The binder covers a mixed patch on its target, where one face of a helix meets a strand edge and several loops. Exposed hydrophobic side chains lie there among lysine, arginine and histidine, so both greasy and acidic binder side chains have possible partners. The target is a SpoVG family protein from Bacillus, and the chain shown may be one domain of it. The binder is a nanobody, with residues numbered sequentially along the chain.

Target sequence: MEIKVNEQAQKFHLATNQGNWQPMIGHAIQIDEFTLCACPMFDTVFGTVLNISEVTTGHRVLLPIPVVGDAYEKTSTAAGTVAFLRTEVAEEIKRVINKVGKQKIIEQIEKSKKYNAEHLPEMPPIEDVDRDWMSDETADATH

Starting binder sequence: DVQLVESGGGLVQPGGSLRLSCAASESPFSIFDMAWYRQGPGEQRELVAVISFTGSALYADSVKGRFTISRDNAKNMVYLLMSNLRPEDTAVYYCNRLDSGPWGQGTQVTVSS

Here is the predicted structure of the unmutated complex.
Amino acid sequence: MEIKVNEQAQKFHLATNQGNWQPMIGHAIQIDEFTLCACPMFDTVFGTVLNISEVTTGHRVLLPIPVVGDAYEKTSTAAGTVAFLRTEVAEEIKRVINKVGKQKIIEQIEKSKKYNAEHLPEMPPIEDVDRDWMSDETADATH
Amino acid sequence: DVQLVESGGGLVQPGGSLRLSCAASESPFSIFDMAWYRQGPGEQRELVAVISFTGSALYADSVKGRFTISRDNAKNMVYLLMSNLRPEDTAVYYCNRLDSGPWGQGTQVTVSS
Repeated sequence: MEIKVNEQAQKFHLATNQGNWQPMIGHAIQIDEFTLCACPMFDTVFGTVLNISEVTTGHRVLLPIPVVGDAYEKTSTAAGTVAFLRTEVAEEIKRVINKVGKQKIIEQIEKSKKYNAEHLPEMPPIEDVDRDWMSDETADATH
Repeated sequence: DVQLVESGGGLVQPGGSLRLSCAASESPFSIFDMAWYRQGPGEQRELVAVISFTGSALYADSVKGRFTISRDNAKNMVYLLMSNLRPEDTAVYYCNRLDSGPWGQGTQVTVSS
């Protein structure tokens, strides 16, 4: 499988069961015909995780990847995060796709599109995230 | 829009086992990661186990090695096999989509000390 990680951070939209989209900052990962996004999230039980979703549907295609141990330190910088996505995350995604089979992933994506058409509004556009550095406003500006 | 009905709870002695069941109605159940949560007295609801649409699972450390989550997509069922139960496993157990509400009634599990 050919894998490409986009170094440009973007604002993606993840599907919710509340009839809306959850904006999340992350990086696109192209794997053959699939475009996925890896977005850090916080879970109260598992701590920091990477949500791995398909970009056109905002649905997960594998379980969240816990960021623990040395992975936590590696991902403390933008460059470290991209390197982690290219290595450990890319290998986990390949493993899942090989185990499940591409056809099953494609079927899952198609079912998710049908679900979204009935339960969600039109997805907002995916936007690049600009890195302007001043401290206190960064959380609101990183959409 | 999805109704999820939990069952299989009860009173059990420490070290015992229970199997919880979760039935979903009219949902494209197979497209979601499904999860079991629990809420003890005066506590916040916490994630216990997650199962992907492919059957891969993730567990909270407190239950790893003792609990097994599984699913039957043809029947729209999710299960939690609980083994070697401890008093601290006493809670109301809920199933849902991962990171989701609204919640059903749950099923009470009581492990008597």

Everything here, structures and outcomes alike, was computed; none of it was measured.

In the starting model, the binder's first loop (CDR1) lay near the target's helix residues Q108, K111 and Y115 and loop residues H59 and R60. The second (CDR2) met V61, L63 and V100, with L58 reaching F46. The third (CDR3) met N17, R60 and P64. Framework residue L47 added packing on V45 and F46. This design was the first reference, and each step below changed the reference of that moment.

## Step 1: F32Y

F32Y on the binder: predicted binding was far down from the reference, which stayed as it was. F32, in CDR1, had packed on the target's Y115. With Y32 the model found no placement it could trust, so there were no new contacts to read. Tyrosine keeps the ring but adds a polar hydroxyl, which may suit this greasy contact poorly.

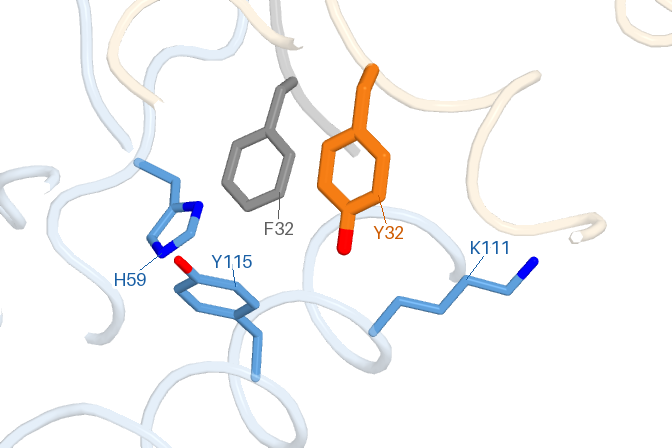
Close-up of F32Y, with the old side chain in gray, the new one in orange and the target's H59, K111 and Y115 in blue. Throughout, dashed lines are the polar contacts of just the one model drawn; a bond that most other predictions lack is treated as absent in the text.

## Step 2: T54N

The predicted grip of the T54N variant on the target neither tightened nor loosened, and the reference was kept. T54 sits in CDR2, where it packed on the target's V100. N54 made the same contact. Both side chains are small and polar, which probably explains why the exchange mattered so little.

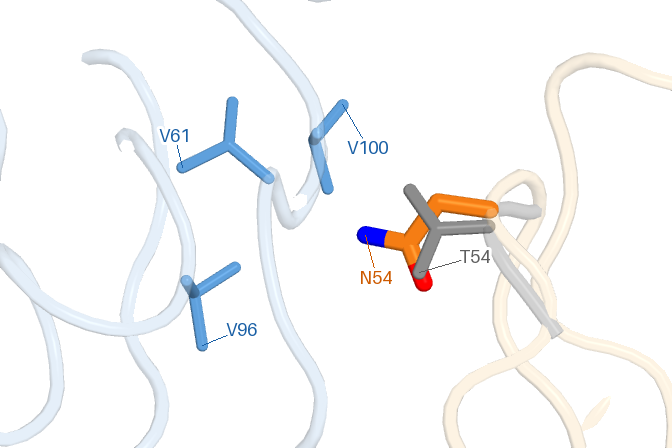
Close-up of T54N beside the target's V61, V96 and V100.

## Step 3: F53I

For the F53I variant, the interface with the target was predicted to bind worse, and the substitution was dropped. F53, in CDR2, had packed on the target's V61 and Q108. I53 held V61 but lost Q108, and nearby L58 lost its packing on F46. Isoleucine is greasy but smaller than phenylalanine and has no ring, so it likely filled the space less well.

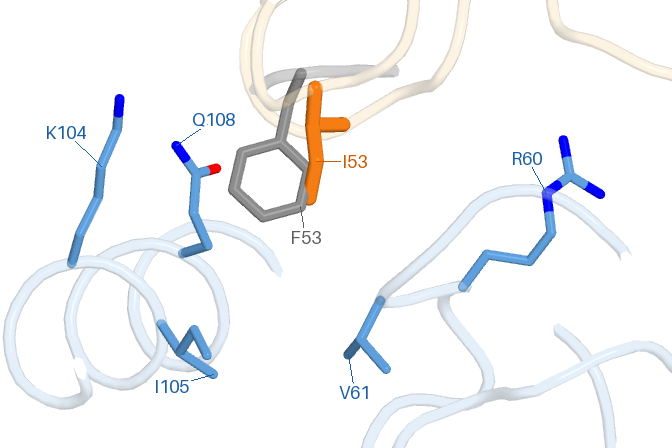
Close-up of F53I with the target's R60, V61, K104, I105 and Q108.

## Step 4: S30P

Our model estimated that S30P greatly diminished binding, so the reference did not change. S30, in CDR1, had made only slight contact with the target's Q108 and K111. With P30 the predicted complex had no dependable arrangement. Proline restricts the backbone, and that may have disturbed a loop whose neighbors carried much of the contact.

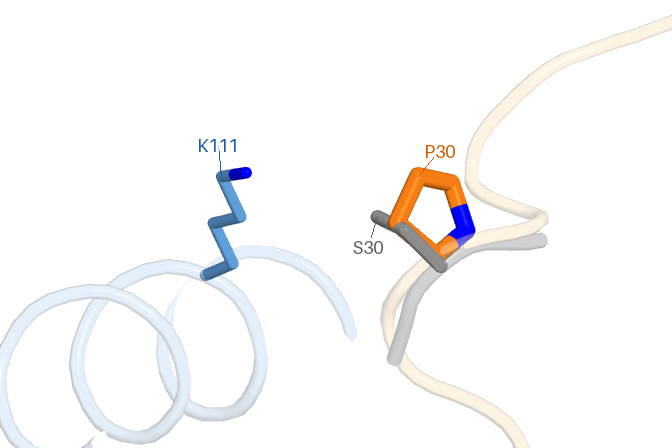
Close-up of S30P near the target's K111.

## Step 5: Y59P

The predicted binding outcome for Y59P, with the reference as the point of comparison, was a loss, and Y59 was retained. This residue, at the end of CDR2, had only grazed the target's F46, and P59 kept no lasting contact. The larger changes were elsewhere: L58 lost its packing on F46, and R97 in CDR3 lost its hydrogen bond to Y115. Proline's rigidity may have shifted the neighboring backbone.

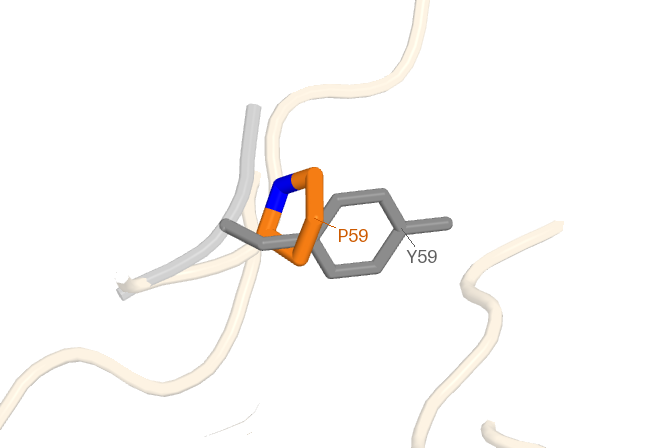
Close-up of Y59P, with the old binder laid onto the new pose and no target residue close enough to be drawn.

## Step 6: S30D

S30D on the binder: predicted binding was far up from the reference, and D30 was carried forward in a new reference. S30 had brushed the target's Q108 and K111 without a firm contact. D30 formed a salt bridge with K111. The CDR3 residue S100 lost its hydrogen bond to N17, yet the predicted balance was strongly favorable. An acidic side chain facing a lysine is the likely reason.

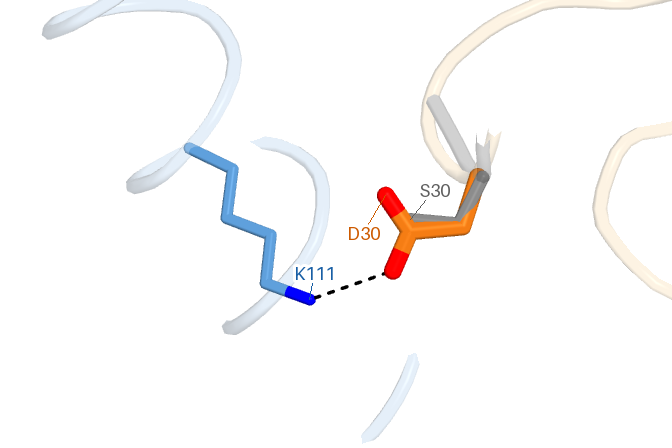
Close-up of S30D and the target's K111.

## Step 7: A57N

The predicted grip of the A57N variant neither tightened nor loosened, and A57 stayed in the reference. Position 57, in CDR2, touched the target's L63 only lightly, before and after the substitution. I31 gained packing on S112, with no visible benefit to the prediction. The side chain probably sits too far out for its polarity to matter much.

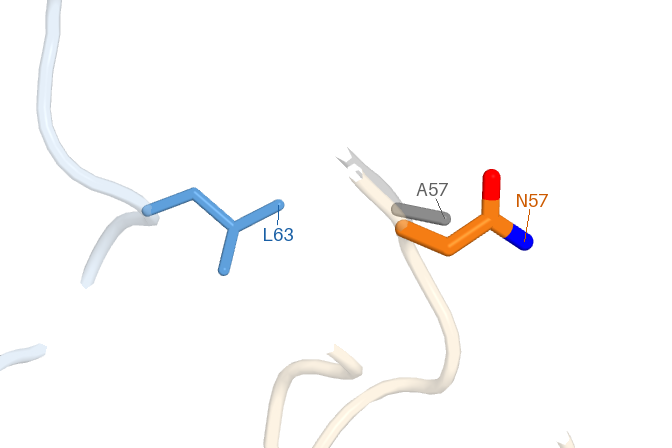
Close-up of A57N and the target's L63.

## Step 8: D30N

For the D30N variant, the interface was predicted to bind far worse, so D30 was kept. The salt bridge between D30 and the target's K111 disappeared, leaving N30 in light contact with Q108 and K111. L98, in CDR3, also lost its backbone hydrogen bond to R60. Asparagine is close to aspartate in size but carries no charge, which points to the charge as the feature that mattered.

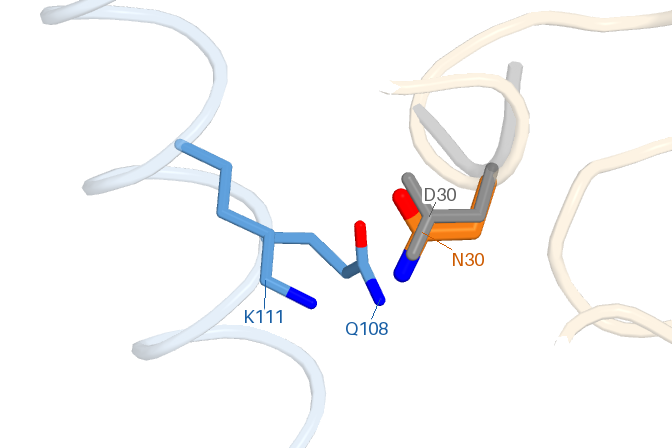
Close-up of D30N with the target's Q108 and K111.

## Step 9: P102F

Our model estimated that P102F greatly diminished binding, and the reference held. P102, in CDR3, had lightly touched the target's N17; F102 lightly touched Q18 instead. Around it, L98 lost its backbone hydrogen bond to R60, and D99 came close to D43, an unfavorable meeting of like charges. The bulky ring gained no firm contact of its own and may have displaced the loop.

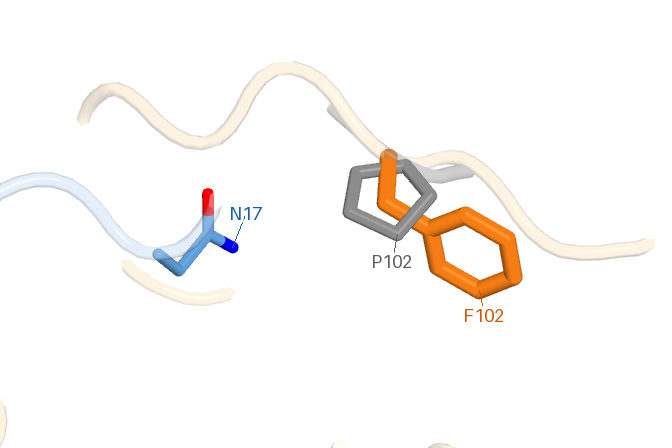
Close-up of P102F and the target's N17.

## Step 10: I51E

The predicted binding outcome for I51E, with the reference as the point of comparison, was a loss, and I51 remained. I51, in CDR2, had made slight contact with the target's L63, and E51 kept no stable contact. F53 gained packing on I105, but L98 lost its backbone hydrogen bond to R60. A charged side chain probably fits poorly where a greasy one had been.

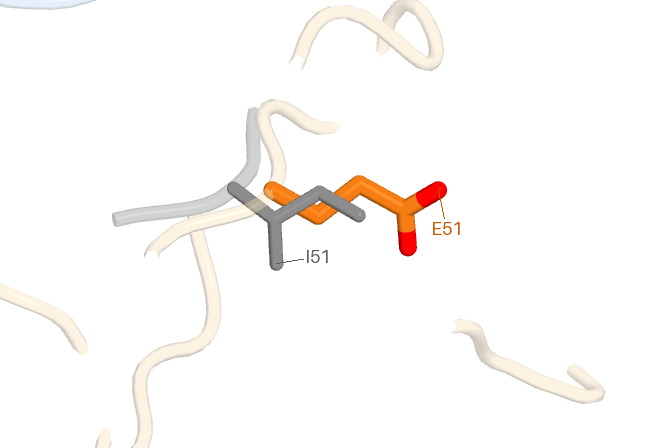
Close-up of I51E, with no target residue close enough to be drawn.

## Step 11: T54W

T54W on the binder: predicted binding was far down from the reference, and T54 was retained. T54 had packed on the target's V100 and K104. W54 reached V61, L62, V96, V100 and I105, a broader greasy contact. Meanwhile I31 lost its backbone hydrogen bond to Q108, F53 lost its packing on V61, and L98 lost its backbone hydrogen bond to R60. The large side chain seems to have gained its contacts at its neighbors' expense.

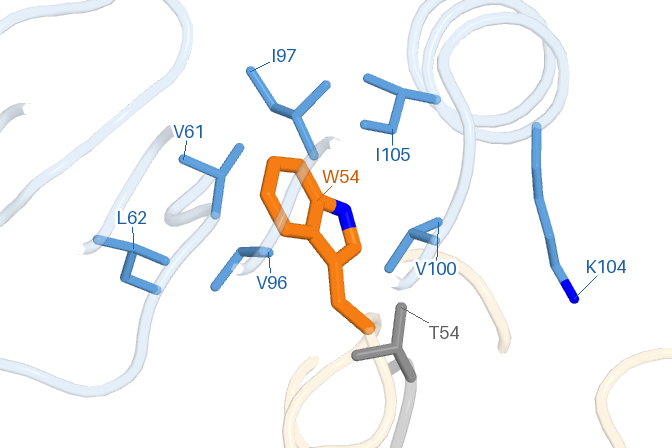
Close-up of T54W among the target's V61, L62, V96, I97, V100, K104 and I105.

## Step 12: I51L

The predicted grip of the I51L variant on the target loosened, and the reference was unchanged. L51 touched the target's L63 as lightly as I51 had, while S56 gained packing on that same residue. These contacts do not explain the loss. Leucine and isoleucine are equally greasy but differ in shape, so the cause may lie in how the side chain fits within the binder, though that is only a guess.

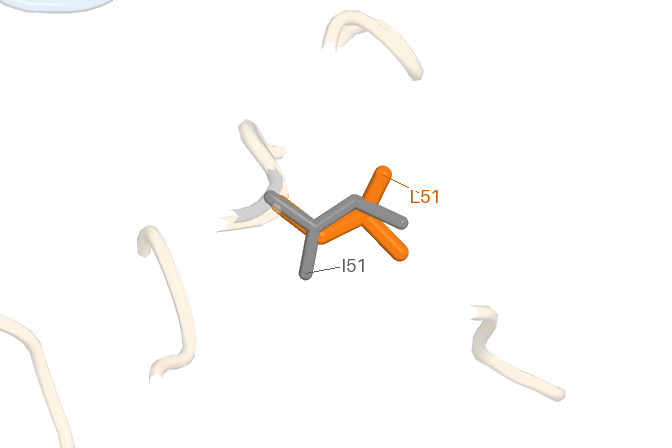
Close-up of I51L, with no target residue close enough to be drawn.

## Step 13: D30K

For the D30K variant, the interface was predicted to bind far worse, and D30 stayed. D30 had formed a salt bridge with the target's K111. K30 put a positive charge where a negative one had been, and the model no longer settled on a reliable pose. Repulsion between the two lysines is a reasonable inference.

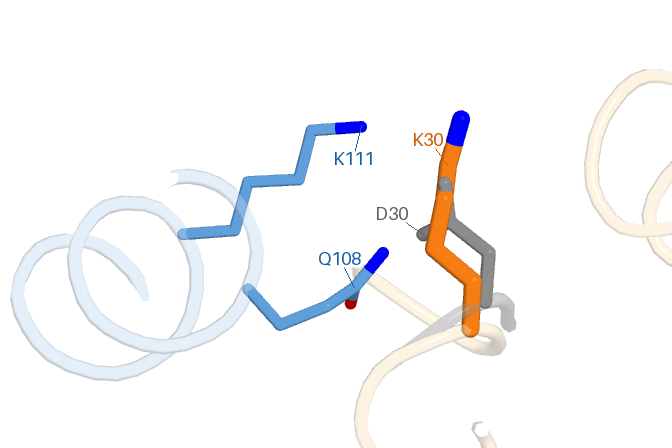
Close-up of D30K with the target's Q108 and K111.

## Step 14: F32M

Our model estimated that F32M greatly diminished binding, so F32 was kept. In the reference, F32 packed on the target's H59 and Y115. With M32 no trustworthy pose emerged. Methionine is greasy but has no aromatic ring, and F32Y had kept the ring but added a hydroxyl. Together the failures suggest that this spot favors a ring that is also nonpolar.

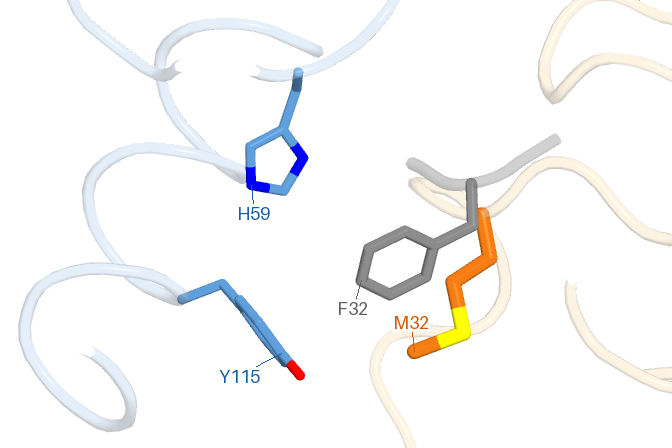
Close-up of F32M and the target's H59 and Y115.

## Step 15: D33L

The predicted binding outcome for D33L, with the reference as the point of comparison, was a gain, and L33 joined D30 in the new reference. D33, in CDR1, had formed a salt bridge with the target's R60; L33 packed on R60 instead. I31 lost both its packing on Q108 and its backbone hydrogen bond there, but gained packing on H59. L47 gained packing on D43, and N96 gained a hydrogen bond to N17. Leucine can pack along the greasy part of arginine's long side chain, which may have helped offset the lost charge pair.

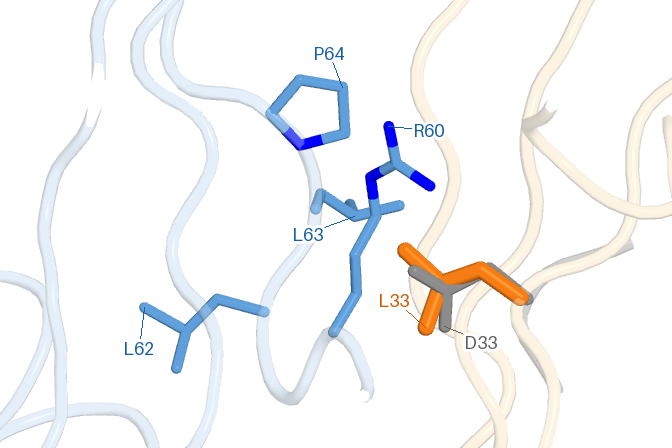
Close-up of D33L with the target's R60, L62, L63 and P64.

## Step 16: I31Y

I31Y on the binder: predicted binding was flat against the reference, which was left as it stood. I31, in CDR1, had packed on the target's H59, K111 and Y115. The pose shifted, and Y31 packed on V100, K104 and Q108, with a backbone hydrogen bond to Q108. F32 exchanged H59 for V61, V96 and I105, while P28 lost Y115 and D30 lost its salt bridge with K111. The new contacts seem to have roughly paid for the old ones.

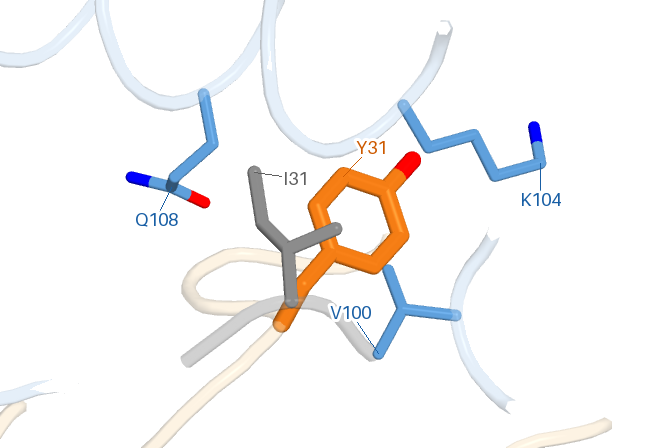
Close-up of I31Y, with the old binder laid onto the new pose and the target's V100, K104 and Q108 drawn.

## The final design

The best design overall was the starting binder with S30D and D33L, predicted to bind far better than the start.

Final binder sequence: DVQLVESGGGLVQPGGSLRLSCAASESPFDIFLMAWYRQGPGEQRELVAVISFTGSALYADSVKGRFTISRDNAKNMVYLLMSNLRPEDTAVYYCNRLDSGPWGQGTQVTVSS

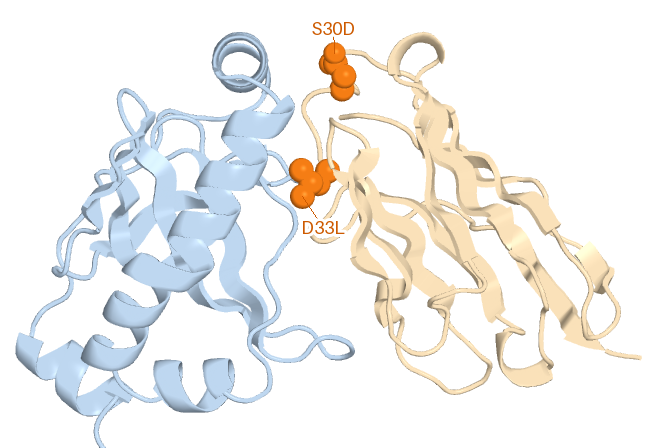
The whole final complex, with the target in pale blue, the binder in pale orange and the side chains that differ from the start as orange spheres.

## What this target wants from a binder

The predictions favor a negative charge at binder position 30, facing the target's K111. Aspartate far outperformed serine, and neutral asparagine, positive lysine and rigid proline all fared badly there. The I31Y result adds a caution: the salt bridge vanished in a shifted pose without a predicted net loss, so its value depends on the rest of the interface.

Position 32 favors phenylalanine against H59 and Y115, since neither tyrosine nor methionine could replace it. At position 33, leucine packed on R60 was preferred to aspartate's salt bridge, though no other side chain was tried. Position 31 accepted isoleucine or tyrosine.

In CDR2, position 53 favors the large ring of phenylalanine over isoleucine. Position 54 favors something small and polar, as threonine and asparagine were equivalent and tryptophan was much worse despite its wider contacts. Isoleucine is best kept at 51, where both glutamate and leucine lost ground, the latter for reasons the contacts leave open. Position 57 tolerated alanine or asparagine.

In CDR3 of the final model, R97 reached T16, N17 and Y115, L98 packed on R60 and P64, and D99 formed a salt bridge with R60. None of these residues was varied, so their importance is inferred from contacts alone.

The predictions advise against positive charge opposite K111, proline at 30 or 59, and bulky aromatics at 54 or 102. More contact was no guarantee of better predicted binding: a new side chain also had to leave its neighbors' contacts intact or make up for their loss.